# Substitutions in a minibinder against a Curtobacterium DUF4145 protein

The target is a DUF4145 domain-containing protein from Curtobacterium.

Target sequence: MDRAAVRRRRDEAEAYYEVVVLCAGSSSHADWKAAGANAVLGGIAAADAICGAVLGYHHVGENHAQARRLLDTACSPDRQPGNHLKRLTDEKSNFQHSSSRVSRSQTDRLVVALERLVVTMRQKTDPTS

Starting minibinder sequence: MSPELQLDLLELKRELVREAVSRLEKFAEEAGGLFSPEEINEMKQALVKIISSFIDELYEALQ

A model of the two together, with the target as the first chain:
């Protein structure tokens, strides 16, 4: 990934986070599901930006386990970003399936995981560091 | 800026948005349908923009 592509993916992760914060703050179960679904997308975007900035690789496709392994490589020896990504991707079906119910606390745990990834992304993609 | 401080700023943003959205939802409920769902959503989005701008300014000031 070139620097422009990394910046675009970072901007996407930041945009997902804005949607997540709005939806997670609501009292609506539908908004909580939207928050979690967007949090998964935001976490994947953040991971892609991190890997692009550190490794120069294009993002891993649809395979979440492969995406996590690449993120672990990019952040080695720190595995916490990979753990945060796993937390998000493990919950994907619960927040995207119309029949699934979720709680505010489940939703908040995903938002926190995304926040941790966003911080790492900002640090790894900061052109002044 | 340390990762801990950056995380603190994101946590503050989240808490401020939650409080603002909660208060706006109560205001809209007490208004008894005076505002459409679309108008309420526009107000929520405006609040989030204001809060995000405030947090961005804190981030810049703390660098």
């Amino acid at each position: 990934m070139d620097r422009a592509a990394v910046r675009r993916r970072r901007d996407e992760a930041e945009a997902y986070y804005e949607v997540v914060v709005l939806c997670a703050g609501s009292s609506s179960h539908a908004d909580w599901k939207a928050a979690g679904a967007n949090a998964v997308l935001g976490g994947i975007a953040a991971a892609d930006a991190i890997c692009g900035a550190v490794l120069g690789y294009h993002h891993v496709g649809e395979n979440h386990a492969q995406a996590r392994r690449l993120l672990d490589t990019a952040c080695s020896p720190d595995r916490q970003p990979g753990n945060h990504l796993k937390r998000l991707t493990d919950e994907k079906s619960n927040f995207q399936h119309s029949s699934s119910r979720v709680s505010r606390s489940q939703t908040d745990r995903l938002v926190v995981a995304l926040e941790r990834l966003v911080v790492t992304m900002r640090q790894k993609t900061d052109p002044t560091s | 800026m340390s990762p801990e401080l950056q995380l603190d700023l994101l946590e503050l943003k989240r808490e401020l948005v939650r409080e603002a959205v909660s208060r706006l939802e109560k205001f809209a409920e007490e208004a008894g349908g005076l505002f459409s769902p679309e108008e309420i959503n526009e107000m929520k989005q405006a609040l989030v923009k204001i809060i995000s701008s405030f947090i961005d300014e804190l981030y810049e000031a703390l660098q």

All structures and binding effects here come from computation rather than measurement.

## 1. L7I/R18H

Binder L7, on the first helix, rests against target E115, R116 and V119. Binder R18 lies on target G25 and forms a salt bridge with D108, close to the positive R104. Predicted affinity is much lower for this variant, which has no reliable binding position. Histidine is shorter than arginine and mostly neutral, so it may lose the bridge, while branched isoleucine may fit the leucine site poorly.

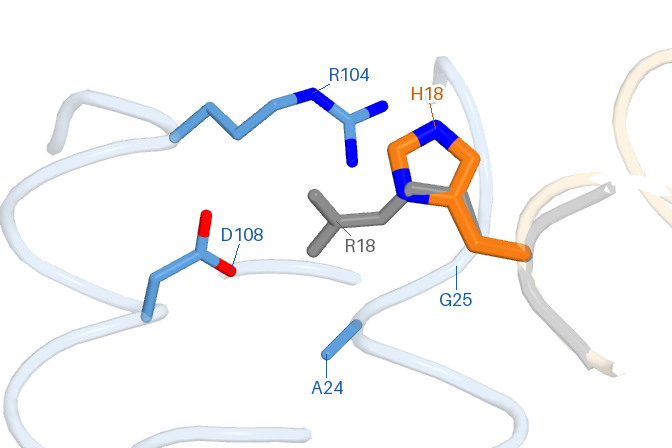
R18H near target A24, G25, R104 and D108, with the old side chain gray, the new one orange and target residues blue. Dashes in these pictures mark polar contacts in a single prediction; the text follows the consensus of the predictions, so the two can differ.

## 2. L7E/Q45L

Binder L7 gives up the nonpolar side chain that meets target E115, R116 and V119, and second-helix Q45, which grazes target L22, becomes leucine. The modelled interaction gets far weaker. The binder sits differently, with L45 against target R69 and L70 and E7 lacking a consistent partner. A carboxylate probably suits neither the nonpolar V119 nor the acidic E115 of the original site.

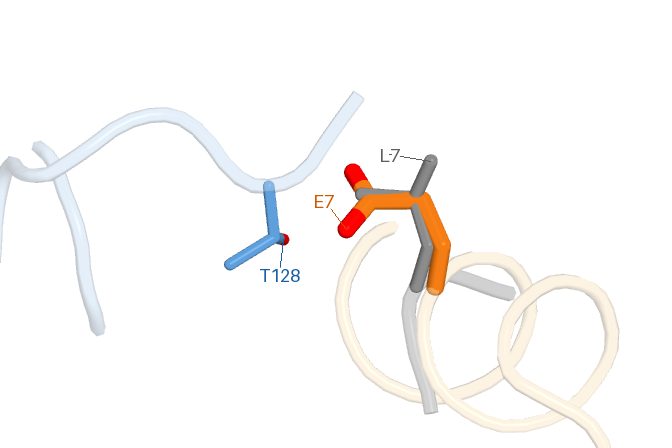
L7E with target T128, the old binder overlaid on the new pose.

## 3. P3A/V21N

In the parent sequence, P3 touches target Q123 and V21 covers target G25. The variant underperforms in silico. A3 only brushes target V119 and Q123, N21 stays on G25 and hydrogen-bonds to its backbone, and binder K13 gains contact with target V21. The new bond may not repay the cost of stripping water from an amide, although the two substitutions are not separated here.

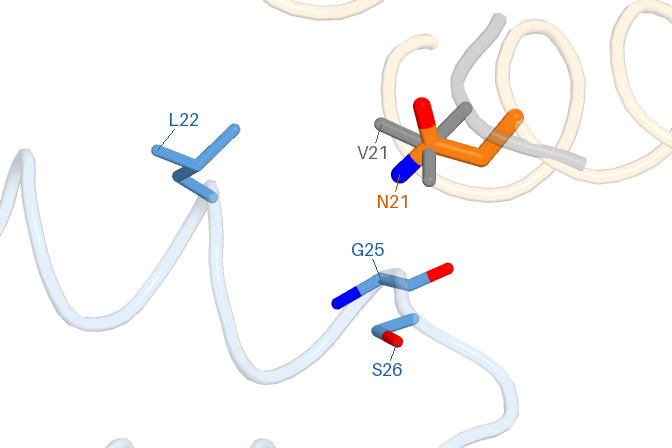
V21N beside target L22, G25 and S26.

## 4. R18N/S52N

Asparagine replaces both binder R18, the partner of target D108, and S52, which hydrogen-bonds from the second helix to target E18. This pair is expected to hurt badly. No dependable complex emerges, so the new contacts are unknown. A short, neutral residue at 18 cannot form the salt bridge, which plausibly contributes.

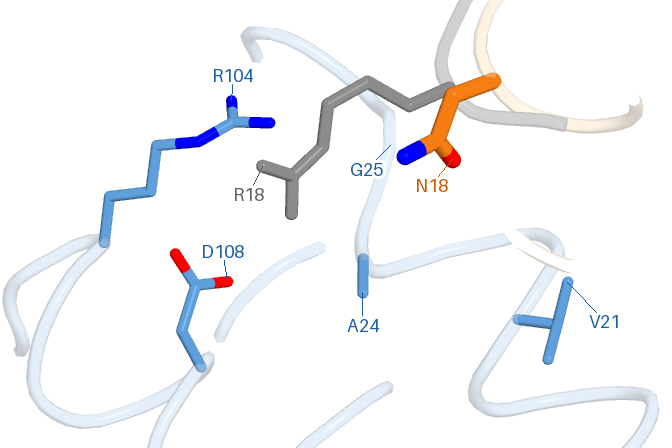
R18N among target V21, A24, G25, R104 and D108.

## 5. L10D/S52R

Binder L10 nestles against target Y17, E115 and V118, with a backbone hydrogen bond to Y17, while binder S52 bonds to target E18. The variant is predicted to bind much more weakly and cannot be placed with confidence. Aspartate would bring negative charge into a largely nonpolar site beside E115. Arginine could complement E18 in charge but may be too large for the space.

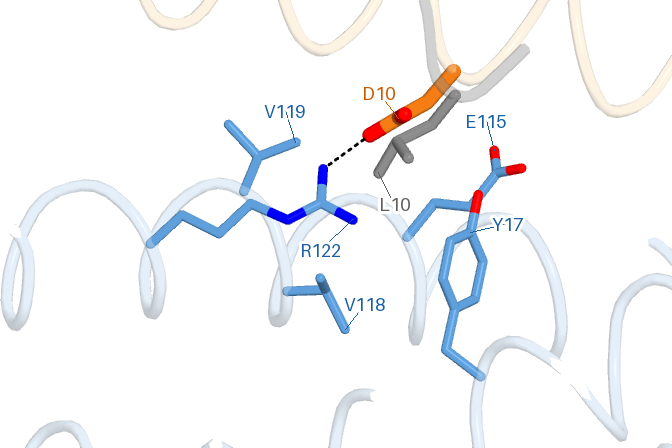
L10D with target Y17, E115, V118, V119 and R122.

## 6. L10A/R14A

Two binder side chains a helical turn apart are trimmed: L10, which meets target Y17, E115 and V118, and R14, which lies along target V111 and pairs with E115. Predicted affinity falls steeply, and the binding position is uncertain. Alanine favors helices, so lost packing and a lost salt bridge are likelier causes than a disrupted fold.

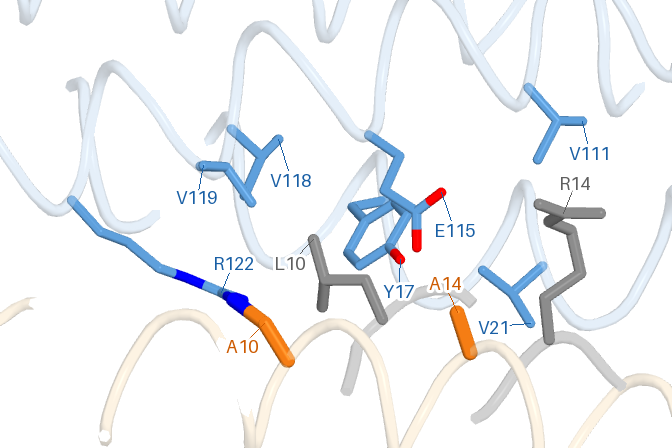
L10A/R14A facing target residues including Y17, V111, E115 and V118.

## 7. R14Y/S52K

The substitutions replace binder R14, with its bridge to target E115, and S52, with its hydrogen bond to target E18. The modelled interaction gets weaker. Y14 contacts target A24 and V111 and hydrogen-bonds to D108 and the A24 backbone. K52 leans on E18 without forming a salt bridge. These contacts apparently fail to make up for the original polar pairings.

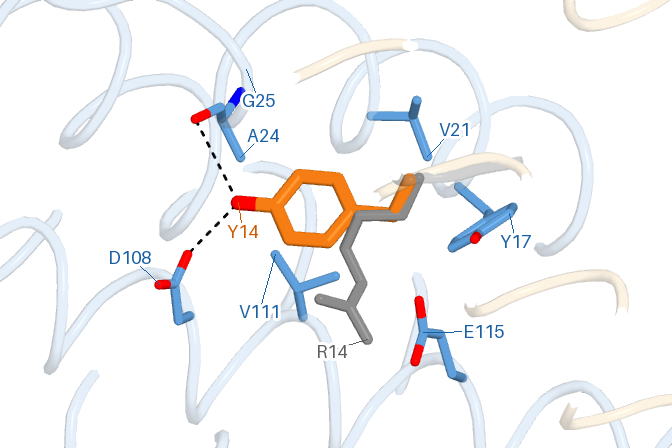
R14Y with nearby target residues including A24, D108, V111 and E115.

## 8. E11R/V48A

Binder E11 sits near the similarly charged target E115, and V48 on the second helix presses against target L22. The variant outperforms the starting design in silico and becomes the parent sequence. R11 forms a salt bridge with E115, though it also approaches the positive target R116. A48 only skims L22, and binder D56 now lies near the acidic target E18. Exchanging repulsion for attraction may help, as may a smaller residue at 48, but neither can be credited alone.

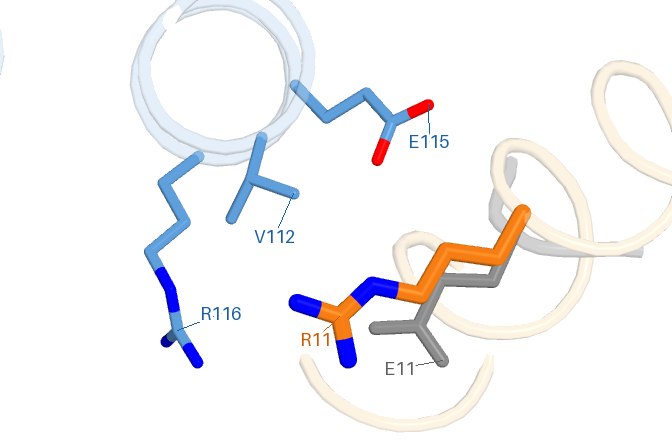
E11R next to target V112, E115 and R116.

## 9. E15A/S22G

Binder E15 and S22 are both on the first helix, and neither has a lasting contact with the target. Predicted affinity is higher, so both substitutions join E11R/V48A in the parent sequence. A15 and G22 have no consistent target partners either, and the contacts do not explain the gain.

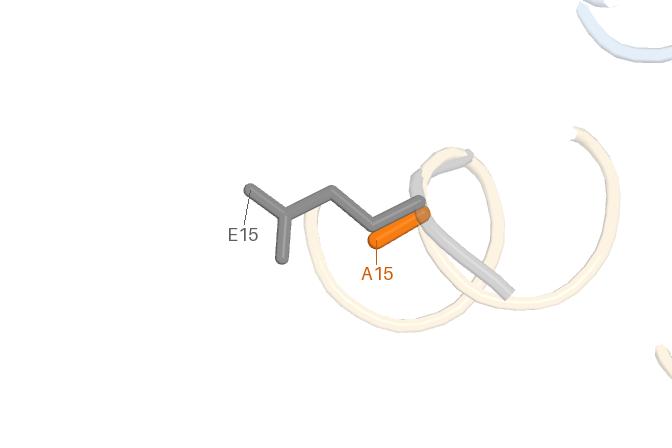
E15A, with no target residue close enough to be drawn.

## 10. Q6E/E39Q

Binder Q6 lies against target V119 and R122, whereas second-helix E39 has no regular target partner. Predicted binding is about the same, and the parent sequence stays. E6 keeps both contacts and adds a hydrogen bond to target Q123. Glutamate closely resembles glutamine in shape, which probably preserves the fit.

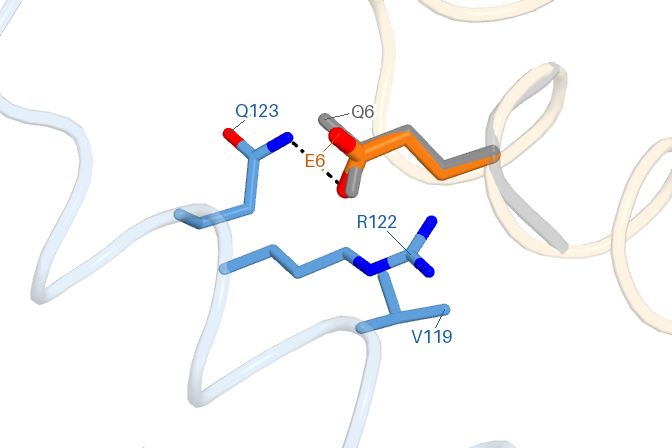
Q6E alongside target V119, R122 and Q123.

## 11. L7V/E25G

Binder L7 spans target E115, R116 and V119, and E25 hydrogen-bonds to the side chain and backbone of target loop residue S27. The variant underperforms by a wide margin in silico. V7 no longer reaches E115, and G25 lets go of the loop. Binder K13 and R14 gain packing around target V21, but binder M1, Q6 and R18 lose contacts with target Q123, R122 and G25, respectively. Shortening side chains toward both ends of the helix may shift how all of it sits.

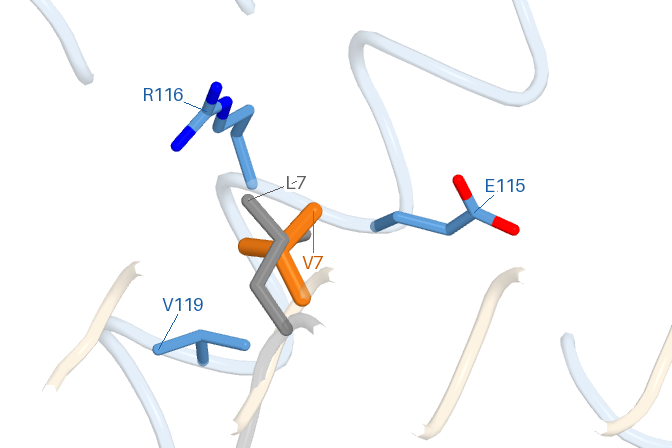
L7V opposite target E115, R116 and V119.

## 12. L7E/A48F

Glutamate replaces binder L7 beside target E115, R116 and V119, and phenylalanine replaces A48, which rests on target L22 in the current parent sequence. Much weaker binding is predicted, with no trustworthy placement. The ring may crowd L22, and the result agrees with variant 2 in suggesting that position 7 tolerates an acid poorly.

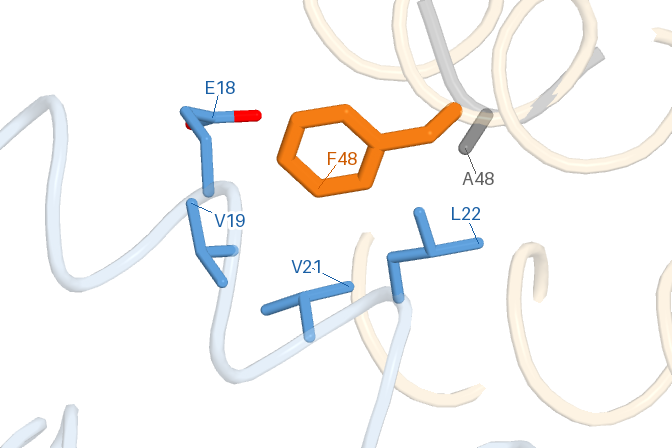
A48F near target E18, V19, V21 and L22, the variant overlaid on the earlier design's pose.

## 13. Q6H/R14E

Binder Q6 contacts target V119 and R122, and binder R14 touches target V111 while bridging to E115. The modelled interaction weakens sharply, leaving the binding position unresolved. Reversing the charge at 14 would set two acids side by side, a likely penalty, though histidine at 6 may also contribute.

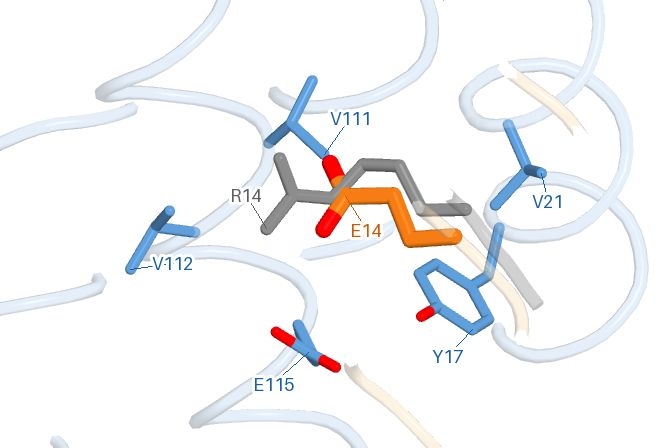
R14E with target Y17, V21, V111, V112 and E115.

## 14. R14V/S52R

This variant changes the binder's partners for two target glutamates, R14 for E115 and S52 for E18. Predicted affinity is far lower, and no convincing complex forms. Valine lacks the reach and charge for the E115 bridge. Adding arginine at 52 preserves the binder's net charge, which suggests that the placement of charge matters more than its total.

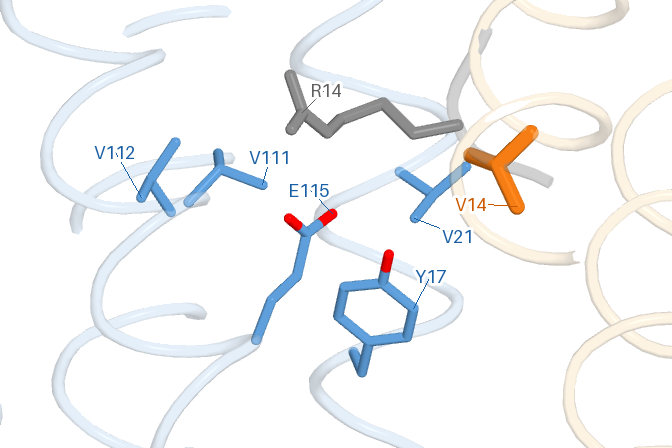
R14V near target Y17, V21, V111, V112 and E115, the variant superposed on the earlier design's pose.

## 15. Q6E/S52Q

Binder Q6, against target V119 and R122, becomes glutamate, while S52, bonded to target E18, lengthens to glutamine. The combination is expected to hurt considerably. E6 makes the same contacts as in variant 10, but Q52 scarcely meets E18. Binder M1 loses its bond to target Q123, binder D56 is no longer close to E18, and binder V17 gains target L22. Since Q6E is tolerated in variant 10, S52Q is the likelier cause, perhaps because it is too long to reproduce serine's hydrogen bond.

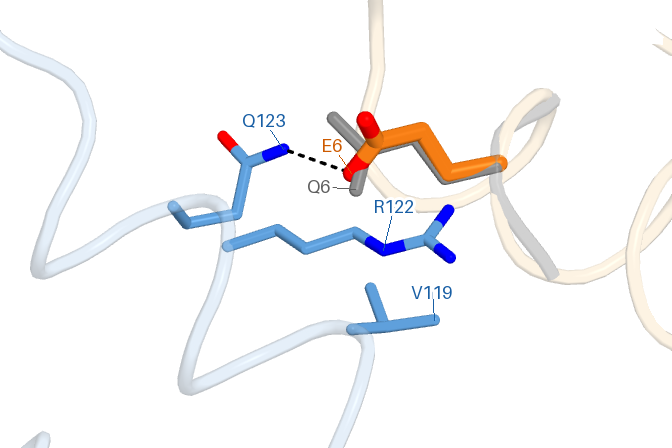
Q6E and the neighboring target residues V119, R122 and Q123.

## 16. L10E/R14K

Binder L10 sits among target Y17, E115 and V118, and binder R14 engages target V111 and E115. The variant is predicted to bind far more weakly and has no well-defined position. As with aspartate, an acid at 10 probably sacrifices nonpolar packing and repels E115. Lysine keeps the charge at 14, but this pairing cannot show whether it would suffice.

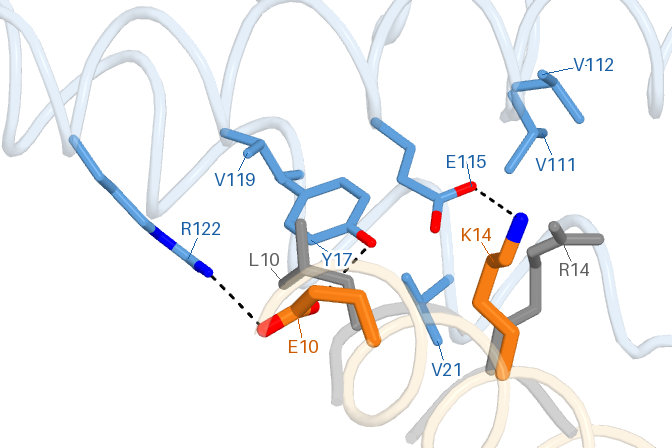
L10E/R14K facing target residues including Y17, V111, E115 and V119.

## 17. Q6L/R18E

In the parent sequence, Q6 meets target V119 and R122, while R18 lies against target G25 and R104 and bridges to D108. Predicted affinity drops greatly, and the new contacts cannot be read reliably. Glutamate at 18 might in principle attract R104, but the result suggests that pairing with D108 matters more. The share due to Q6L is unknown.

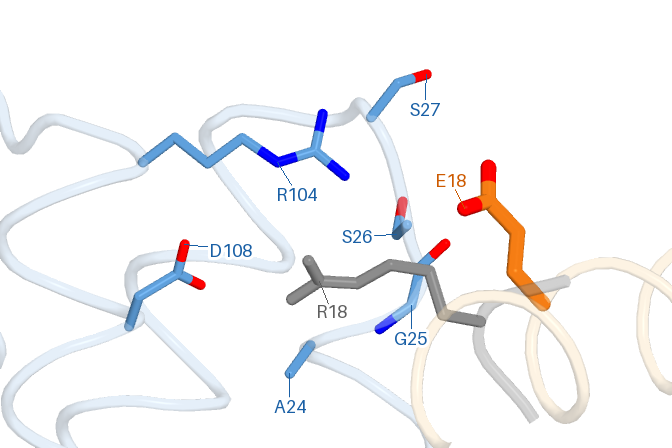
R18E beside target A24, G25, S26, S27, R104 and D108.

## 18. P3A/R11E

Binder P3 touches target Q123, and R11, which bridges to target E115 near R116, reverts to its starting glutamate. The modelled interaction is essentially unchanged, and the parent sequence is kept. A3 holds the Q123 contact, while E11 again sits near E115. The bridge from position 11 therefore looks dispensable here, perhaps because R116 offsets it, which cautions against crediting E11R for variant 8. Tolerance of P3A also points to V21N as the likelier liability in variant 3.

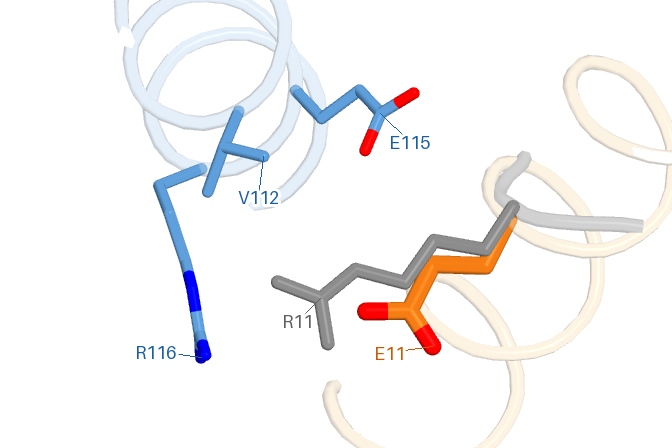
R11E next to target V112, E115 and R116.

## 19. Q6E/I40V

Binder Q6 rests on target V119 and R122, and second-helix I40 makes no persistent target contact. The variant performs on a par with the parent sequence in silico and is not carried forward. E6 again adds a hydrogen bond to target Q123, and V40 remains without a partner. Competition from water may leave that extra bond worth little.

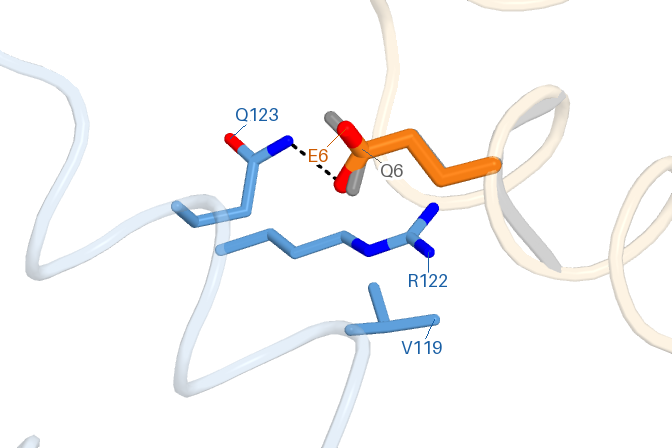
Q6E with target V119, R122 and Q123.

## The final design and what the target favors

The best design is variant 9, which carries E11R/E15A/S22G/V48A. It is predicted to bind much more tightly than the starting design, and its interface is modelled with confidence.

Final sequence: MSPELQLDLLRLKRALVREAVGRLEKFAEEAGGLFSPEEINEMKQALAKIISSFIDELYEALQ

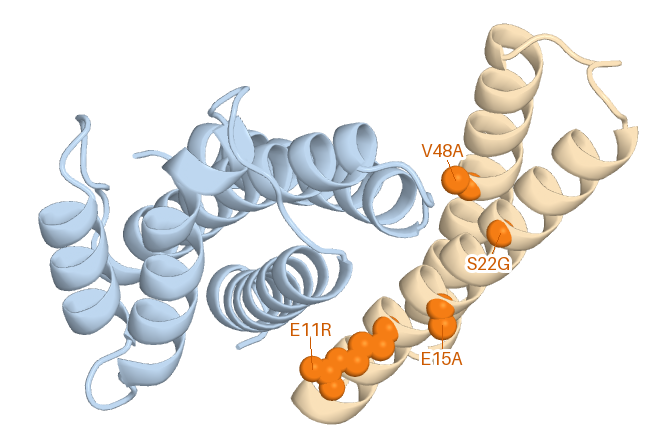
The whole final complex, with the target pale blue, the binder pale orange and side chains that differ from the start as orange spheres.

The predictions favor a first helix that combines nonpolar packing with well-placed positive charges, although paired substitutions make each positional preference an inference. Leucines at binder positions 7 and 10 suit the target surface around Y17, V118 and V119, and arginines at 14 and 18 reach target E115 and D108. Farther along, binder V17 and V21 cover target V21 and G25, and binder E25 holds the target loop at S27. On the second helix, the predictions favor small residues: alanine at 48 against target L22 and serine at 52 bonded to target E18.

Binder positions 3, 6 and 11 appear to allow some variation, and A15 with G22 is favored for reasons the contacts do not reveal. The changes to avoid, on these predictions, are acids or shorter side chains at 7 and 10, replacement of arginine at 14 or 18, and anything larger than serine at 52. Asparagine at 21 and glycine at 25 are also suspect.